# Nanobody substitutions against a GCN5-related N-acetyltransferase

The target was a GCN5-related N-acetyltransferase from Chroococcales.

Target sequence: MYSIRPEIKDDVEGVRLLLEKTFGRPQEADLVDTLREREVITLSMVAHIDGQIVGYIAFSPVEIESESSTQKILGLAPLAILPPYQRQEIGSKLVETGLIECQKMGYQAIVVLGAPEFYNRFGFRQASLYQLYSSFDIPSEFFMVKELLNGALGGHKGVVNYQPEFNQV

Starting nanobody, numbered sequentially along the chain: EVQLQESGGGLVQAGGSLRLSCAASGSIKNPFSTGWYRQAPGKQREVVAVIILFVGGLYVDSVKGRFTISRDNAKNTVYLQMNSLKPEDTAVYYCNVQLTQDRDDQEWGKGTLVTVSS

The two are predicted to dock like this:
């Protein structure tokens, strides 16, 4: 049985291992470390079994290029589940719990890049329907948004940028 | 400046397999996305498969289950394993990286032709 809770300092090594195994390289873990150092992770949560980190989700602020930086919109990245524990709804529970917490914190919407067949069930919809666009040259169906407050995205349009630390290559 | 060199294209019969390689020159440490695109004659260039930071691999529906994108960090090389090839897969295949969130920070390879005969 797994439990979900906010990330704590002792989780850092477990999260690194999880990310490296999930993405097959160190770069995602390195970026999470950088985001922690810059204090730009708004919410991060772990799923664990007896102290072993088996899942991770993080949210950080994003900006719409043509607007001021006062919008309360977060980007969901990463979502990672340790391979032996995948397809057991742990990722779904992390997303559901994370969305509830972001809403409680007063955030207006969440963007995500990923597979629509996974994210649509949480109420994410293609972001281009809201005139929001990915900074990446990819099919629009992979970039999605969920309003946490109905109508929160009214009047907002443009290209969505993640934190500048995402440009550190 | 980063340069991308594709290899592995050629002529293959339907049902066959090919593996495309894209070697990056220079120091590409953490591209935001790396992927394969293709352009059939008279068509727009379209994405086939991409690896995106924090996301992993995404595939267009027409290649899911048949194509696999992978990366060898030690060789600074991205691969596209193409199985169960169909004549509809005939196209010039291009390697692409996007280095940052700025779409102008993209680099394209020159392309490699894949021809799938019936």
């Amino acid at each position: 049985m797994y439990s979900i809770r906010p990330e704590i300092k002792d989780d850092v090594e477990g999260v690194r291992l999880l990310l490296e195994k999930t993405f097959g390289r160190p770069q995602e873990a390195d970026l999470v470390d950088t985001l922690r150092e810059r204090e730009v992770i708004t919410l991060s949560m772990v799923a664990h079994i007896d102290g072993q980190i088996v899942g991770y989700i993080a949210f950080s602020p994003v900006e719409i290029e043509s607007e001021s930086s006062t919008q309360k919109i977060l980007g969901l990245a990463p979502l990672a589940i340790l391979p032996p524990y995948q397809r057991q709804e742990i990722g779904s529970k992390l997303v559901e719990t994370g969305l509830i917490e972001c809403q409680k914190m007063g955030y207006q919407a969440i963007v995500v890049l990923g597979a629509p067949e996974f994210y649509n069930r949480f109420g994410f919809r293609q972001a281009s329907l809201y005139q929001l666009y990915s900074s990446f040259d990819i099919p629009s169906e992979f970039f999605m948004v969920k309003e946490l407050l109905n109508g929160a995205l009214g009047g907002h349009k443009g290209v969505v940028n993640y934190q500048p630390e995402f440009n550190q290559v | 400046e980063v340069q991308l060199q594709e290899s592995g294209g050629g002529l293959v019969q339907a049902g066959g397999s090919l593996r495309l390689s894209c070697a990056a020159s220079g120091s590409i440490k953490n591209p935001f996305s790396t992927g394969w695109y293709r352009q059939a004659p008279g068509k727009q260039r379209e994405v086939v498969a991409v690896i995106i930071l924090f996301v992993g691999g995404l595939y267009v529906d027409s290649v899911k289950g048949r194509f696999t994108i992978s990366r060898d960090n030690a060789k600074n090389t991205v691969y596209l394993q193409m199985n169960s090839l169909k004549p509809e897969d005939t196209a010039v295949y291009y390697c692409n990286v996007q280095l940052t969130q700025d779409r102008d920070d993209q680099e394209w390879g020159k392309g490699t032709l894949v021809t799938v005969s019936s």

All structures and binding outcomes here were computational predictions, not measurements.

## CDR2 at positions 53 and 54

Trial 1 combined L53I and F54L in the binder, and the predicted affinity exceeded that of the starting sequence. I53 lay against target E28 and L31, as L53 had. L54 kept the phenylalanine's contacts with target E28, L31, A77, P78 and F166, but lost target V32 and a hydrogen bond from its own backbone to E28. Binder I52 also reached target F136. This largely hydrophobic patch evidently did not require an aromatic ring, though neither substitution could be credited alone. Both were carried forward into the parent sequence, the best design so far.

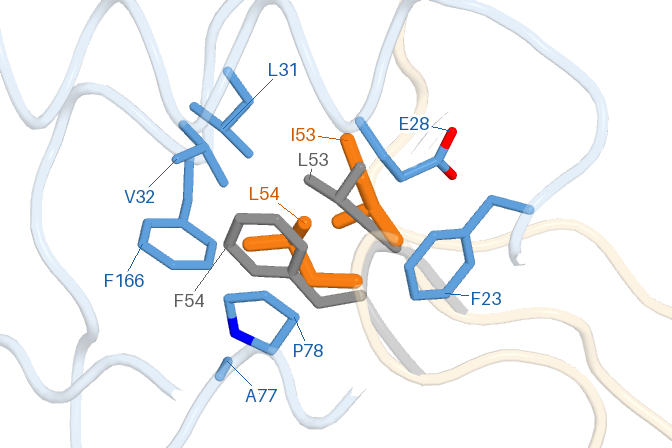
L53I and F54L near target E28, L31, V32, A77, P78 and F166, with old side chains in gray, new ones in orange and target residues in blue. The close-ups each come from a single predicted structure, whose polar contacts are dashed; the text goes by what most predictions agree on, which may be fewer bonds.

## CDR3 and CDR1 around the target's C-terminal end

Trial 2 made T100S in CDR3, after which the complex showed essentially unchanged predicted binding. Serine rested against target N167 just as threonine had, suggesting that the methyl group contributed little. T100 was retained.

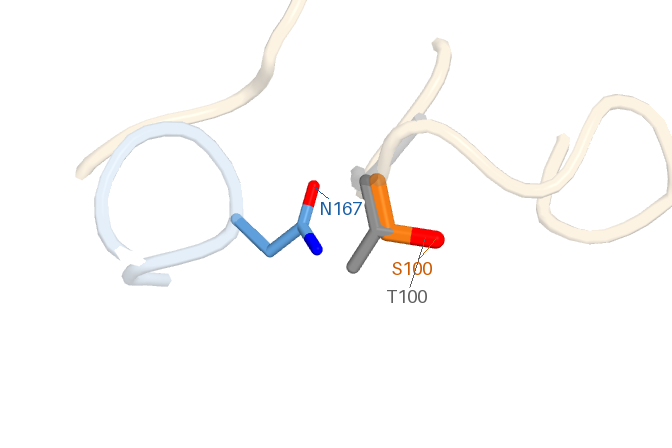
T100S beside target N167.

Trial 3, a quick pass on K29M in CDR1, seemed binding-neutral in the prediction. K29 had no consistent target contact in the parent sequence, whereas methionine touched target Q168. The added contact brought no clear benefit, and K29 stayed.

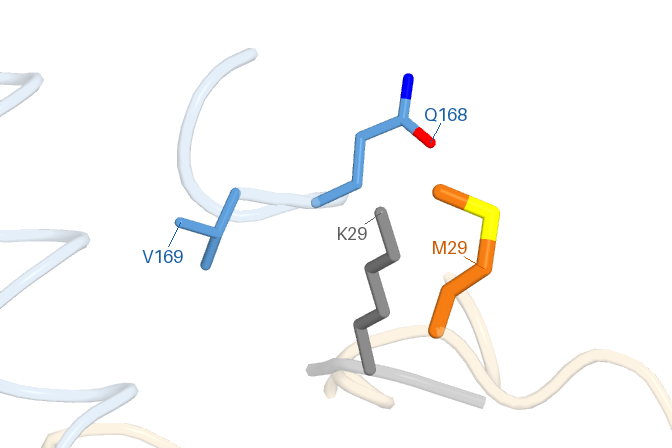
K29M near target Q168 and V169.

In trial 4, the computed affinity with Q101S in CDR3 trailed far behind that of the parent sequence. Glutamine had packed against target N161, Y162 and N167, hydrogen-bonding to N167 and to the backbone of Y162 and Q163. Serine managed only a hydrogen bond to target N167 and contact with target F136. Binder Y37 and Q98 also lost their bonds to the target backbone at D137 and S135, respectively. Serine was probably too short to reach the groups that anchored the glutamine amide, and it was discarded.

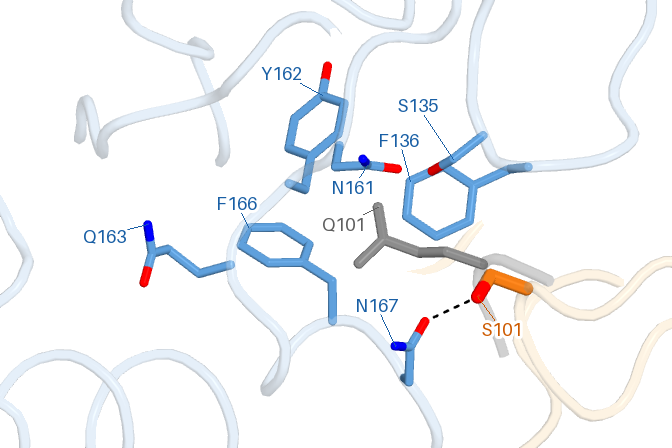
Q101S among target F136, N161, Y162, Q163 and N167.

Following N30S in CDR1, the trial 5 complex showed about the same modelled binding. Both asparagine and serine sat against target Q27, so either small polar residue appeared adequate. The parent sequence kept N30.

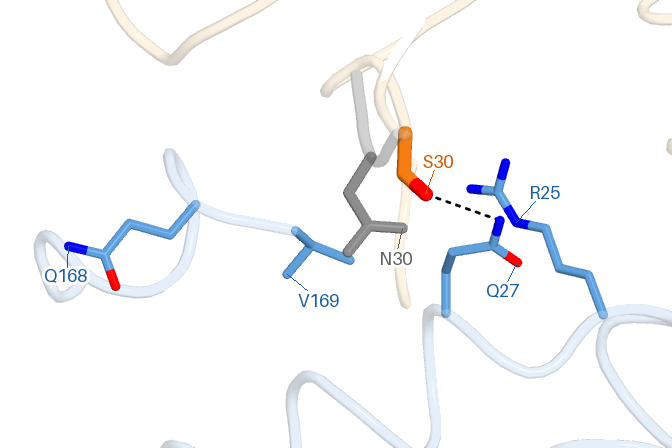
N30S near target R25, Q27, Q168 and V169.

Trial 6, T100P in CDR3, seemed to hurt predicted binding. Proline preserved the contact with target N167, but binder Y37 lost its bond to the target D137 backbone, and binder I52 parted from target F136 and I138. New packing by binder L58 and Q98 did not compensate. Proline restricts backbone geometry and may have changed how the nanobody sat; it was not kept.

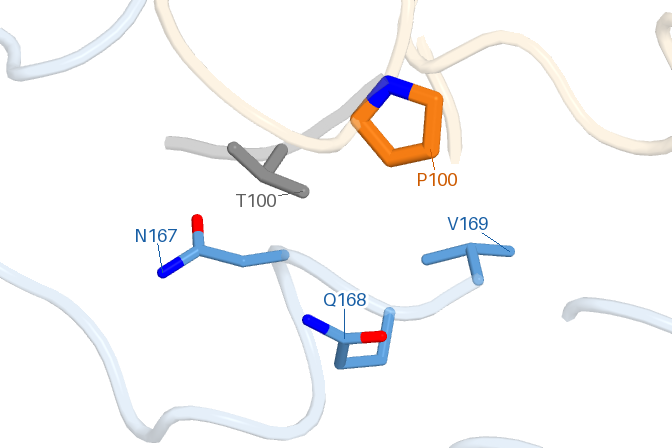
T100P beside target N167, Q168 and V169.

In trial 7, the predicted affinity conferred by Q101T fell below that of the parent sequence. Threonine kept the hydrogen bonds to target N167 and added packing against target F136 and F166, but no longer engaged target N161, Y162 or Q163. Binder Q98 also lost its bonds to the target backbone. Contact with nearby aromatic rings apparently could not replace glutamine's polar reach, so Q101 remained.

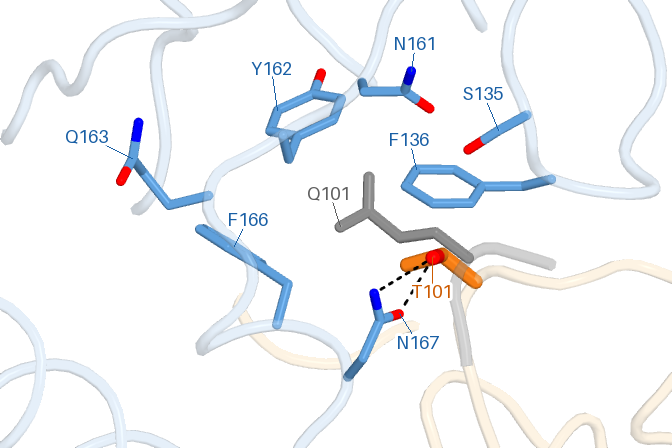
Q101T among target F136, N161, Y162, Q163, F166 and N167.

Trial 8 paired L99T with T100E in CDR3, and the complex showed impaired binding in the model. L99 had lacked a stable partner, while T99 met target Q168; E100 maintained the contact with target N167. Binder V50 and R103 gained packing as well, so the contacts did not explain the decline. Neither substitution was tested alone, and both were dropped.

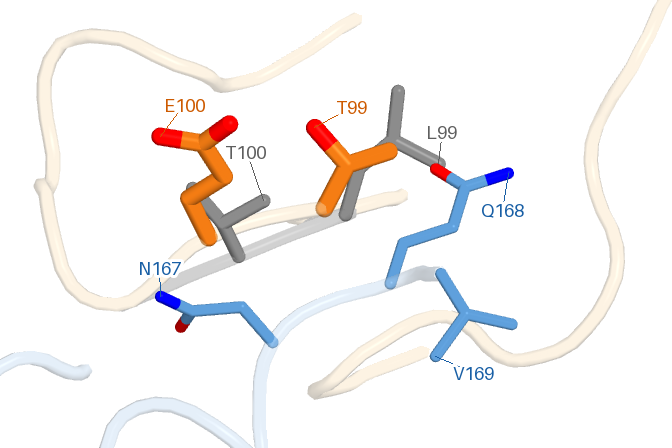
L99T and T100E near target N167, Q168 and V169.

## CDR1 between target Q27 and D137

Trial 9, a quick pass on K29H, looked neutral for computed binding. Where lysine had made no lasting contact, histidine only grazed target Q27, and binder N30 picked up a hydrogen bond to target R25. As with methionine, the result suggested a peripheral position. K29 was left in place.

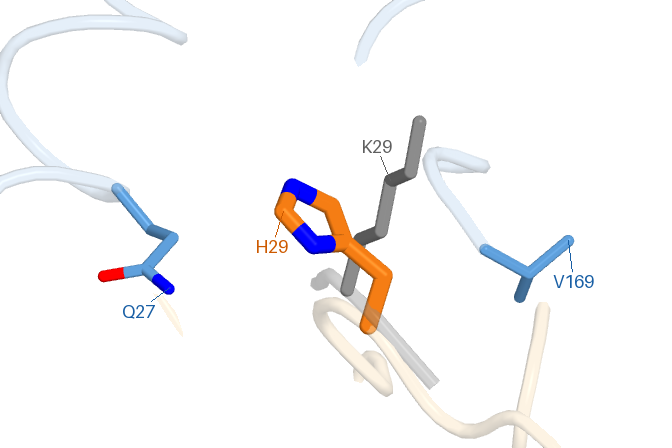
K29H near target Q27 and V169.

In trial 10, S33K conferred a predicted affinity above that of the parent sequence. Serine had rested against target F136, whereas lysine hydrogen-bonded to the backbone of target D137. Elsewhere, binder N30 gained contact with target Q168 and binder I53 lost target E28. Lysine's long, flexible chain plausibly delivered a donor to a backbone carbonyl, and its charge may have suited the acidic neighborhood, although no salt bridge appeared. S33K joined the parent sequence.

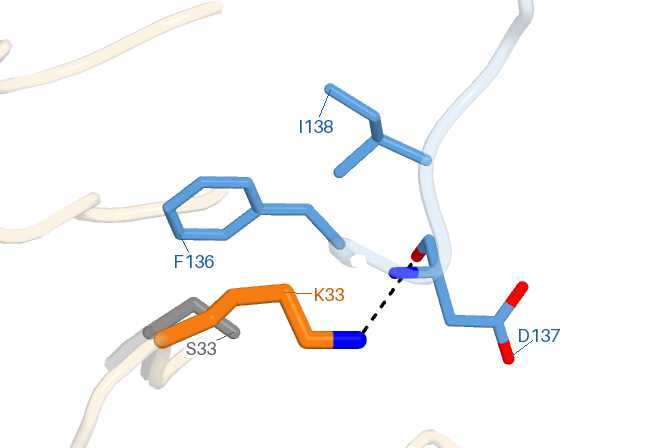
S33K beside target F136, D137 and I138.

Following N30Y in trial 11, modelled binding was largely unchanged. Asparagine had touched target Q27 and Q168, with a hydrogen bond to Q168. Tyrosine kept Q27 but packed and hydrogen-bonded with target D30 instead. Exchanging one polar partner for another looked like an even trade, and N30 stayed.

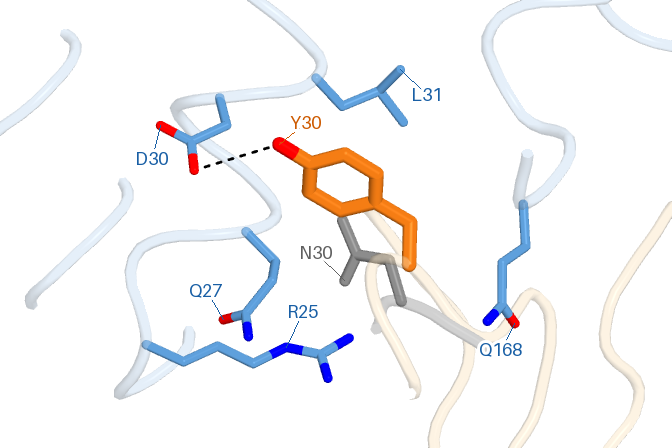
N30Y near target Q27, D30 and Q168.

## CDR2 near target L113 and F23

Trial 12, V55L, appeared to weaken binding in the prediction. Leucine contacted target L113, as valine had, and found no new partner. Meanwhile, binder K33 lost its hydrogen bond to the target D137 backbone and merely lay against that residue. The larger side chain may have nudged the interface out of position. V55 was retained.

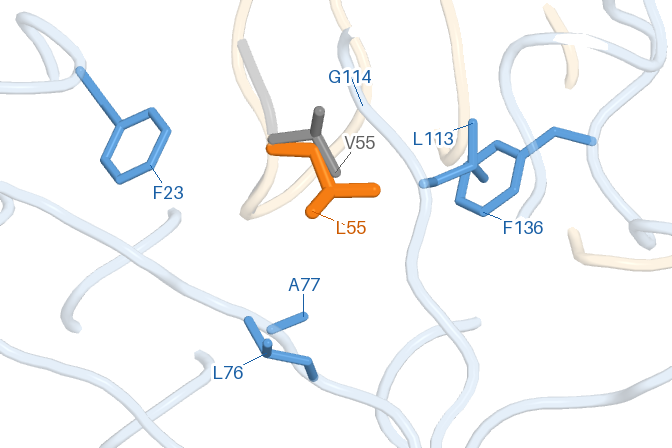
V55L among target F23, L76, A77, L113, G114 and F136.

In trial 13, the expected affinity with G56L trailed that of the parent sequence. Glycine had only brushed target F23, while leucine packed against target T22 and F23, and binder I53 regained target E28. These added contacts did not account for the loss. The loop may have depended on glycine's backbone freedom or small size, and leucine was rejected.

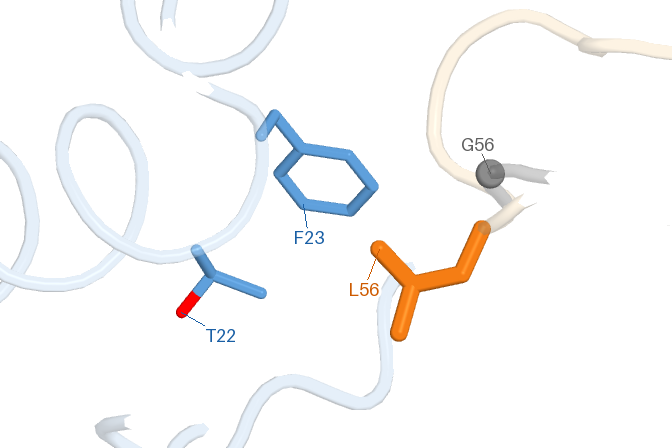
G56L beside target T22 and F23.

## CDR3 along the target backbone

After Q101N in trial 14, the complex showed poorer predicted binding. Asparagine touched target N167 and bonded to it through its own backbone, but glutamine's interactions with target N161, Y162 and Q163 disappeared. Since asparagine carries the same amide on a chain one methylene shorter, this pointed to reach as the requirement, consistent with the serine and threonine results. Q101 was kept.

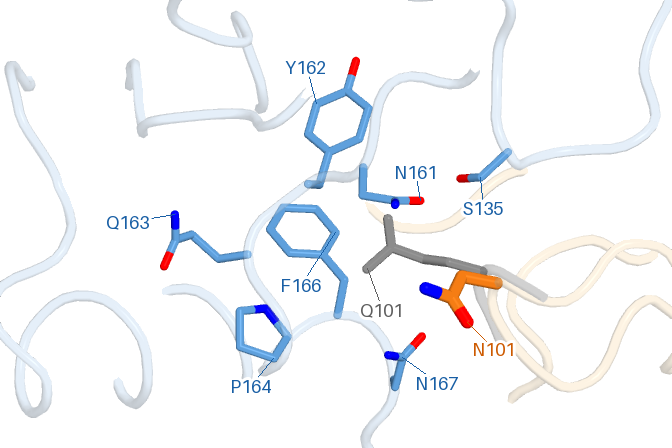
Q101N among target N161, Y162, Q163 and N167.

Trial 15, a quick pass on Q98E, seemed to leave computed binding where it was. Glutamine had hydrogen-bonded to the backbone of target S135 and D137; glutamate kept the D137 bond and leaned on target F136. Binder Q101 and R103 formed new bonds to target S135 through their backbones, possibly offsetting the lost one. The substitution was not adopted.

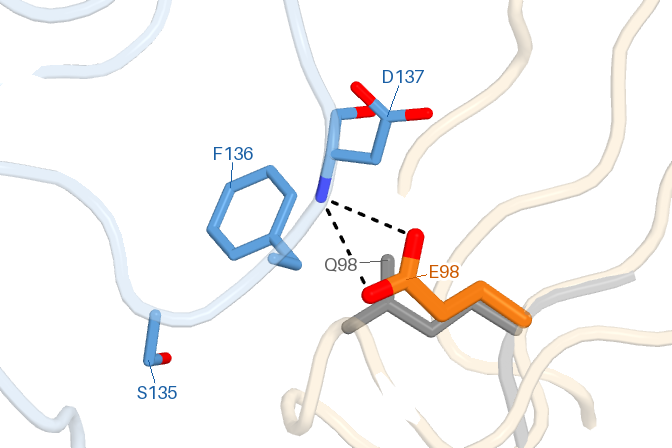
Q98E beside target S135, F136 and D137.

## CDR2 and CDR1 near target F23, Q27 and F136

In trial 16, G56R in CDR2 gave a lower predicted affinity than the parent sequence. Arginine packed against target F23, which glycine had scarcely reached. With both a hydrophobic and a charged replacement faring worse, losing glycine seemed a likelier cause than either side chain's chemistry. G56 remained.

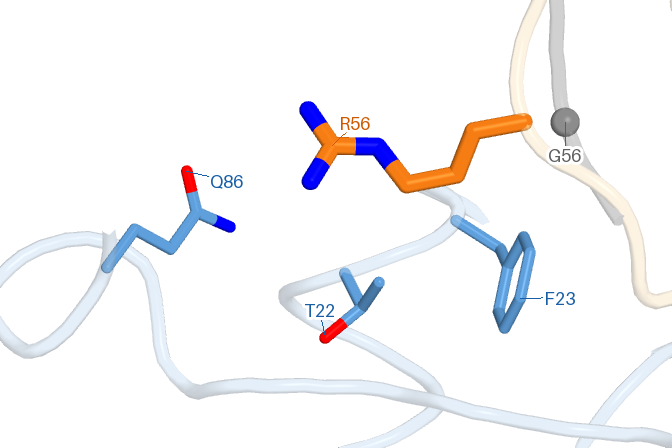
G56R near target T22, F23 and Q86.

Following F32I in CDR1, the trial 17 complex showed improved predicted binding. Phenylalanine had contacted target S135, F136 and F166, while isoleucine touched only F136. The gains lay elsewhere: binder I53 recovered target E28, binder L58 reached target A115, and framework R71 hydrogen-bonded to the target F23 backbone. A smaller hydrophobic residue may have let the rest of the nanobody settle more favorably. F32I was carried forward.

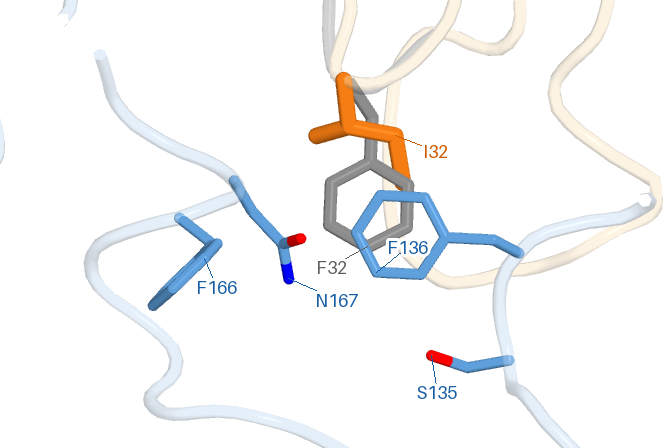
F32I among target S135, F136, F166 and N167.

Trial 18, N30G in CDR1, seemed binding-neutral in the model. Asparagine had hydrogen-bonded to target Q27 and packed against target Q27 and V169. Glycine made only glancing contact with target R25 and V169, while binder I53 gained target F136. Together with the serine and tyrosine results, this suggested that little depended on this side chain. N30 was retained.

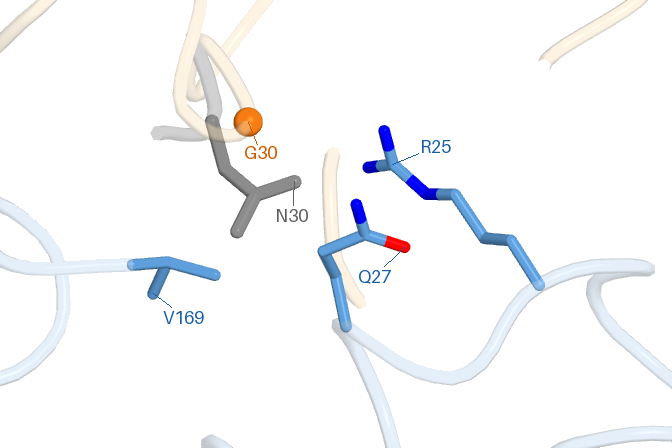
N30G near target R25, Q27 and V169.

## The whole interface

The best design overall came from trial 17 and carried F32I, S33K, L53I and F54L. Its predicted binding was far better than that of the starting nanobody, and its interface was modelled with confidence.

Final sequence: EVQLQESGGGLVQAGGSLRLSCAASGSIKNPIKTGWYRQAPGKQREVVAVIIILVGGLYVDSVKGRFTISRDNAKNTVYLQMNSLKPEDTAVYYCNVQLTQDRDDQEWGKGTLVTVSS

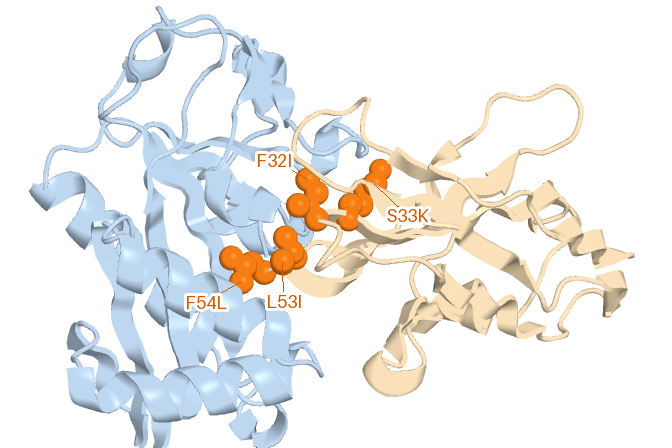
The final complex, with the target in pale blue, the binder in pale orange and the side chains that differ from the start as orange spheres.

Against this target, the predictions favored polar side chains long enough to reach its backbone. The clearest case was binder Q101, bonded to target Y162 and Q163, followed by binder K33 at target D137. Binder Y37, Q98 and R103 also bonded along target S134 to D137, though only Q98 was varied, and it tolerated glutamate.

For packing, the predictions favored moderately sized aliphatic residues: binder I32 against target F136, the I53 and L54 pair on the patch around target L31, A77, P78 and F166, and V55 against target L113. Binder positions 29 and 30 accepted every replacement tried, without clear gain.

The predictions disfavored shortening binder Q101, enlarging V55 to leucine, putting a bulky residue in place of G56, placing proline at position 100, and combining L99T with T100E. Extra contacts alone were a poor guide; the favored designs paired compact hydrophobic packing with well-placed hydrogen bonds to the target backbone.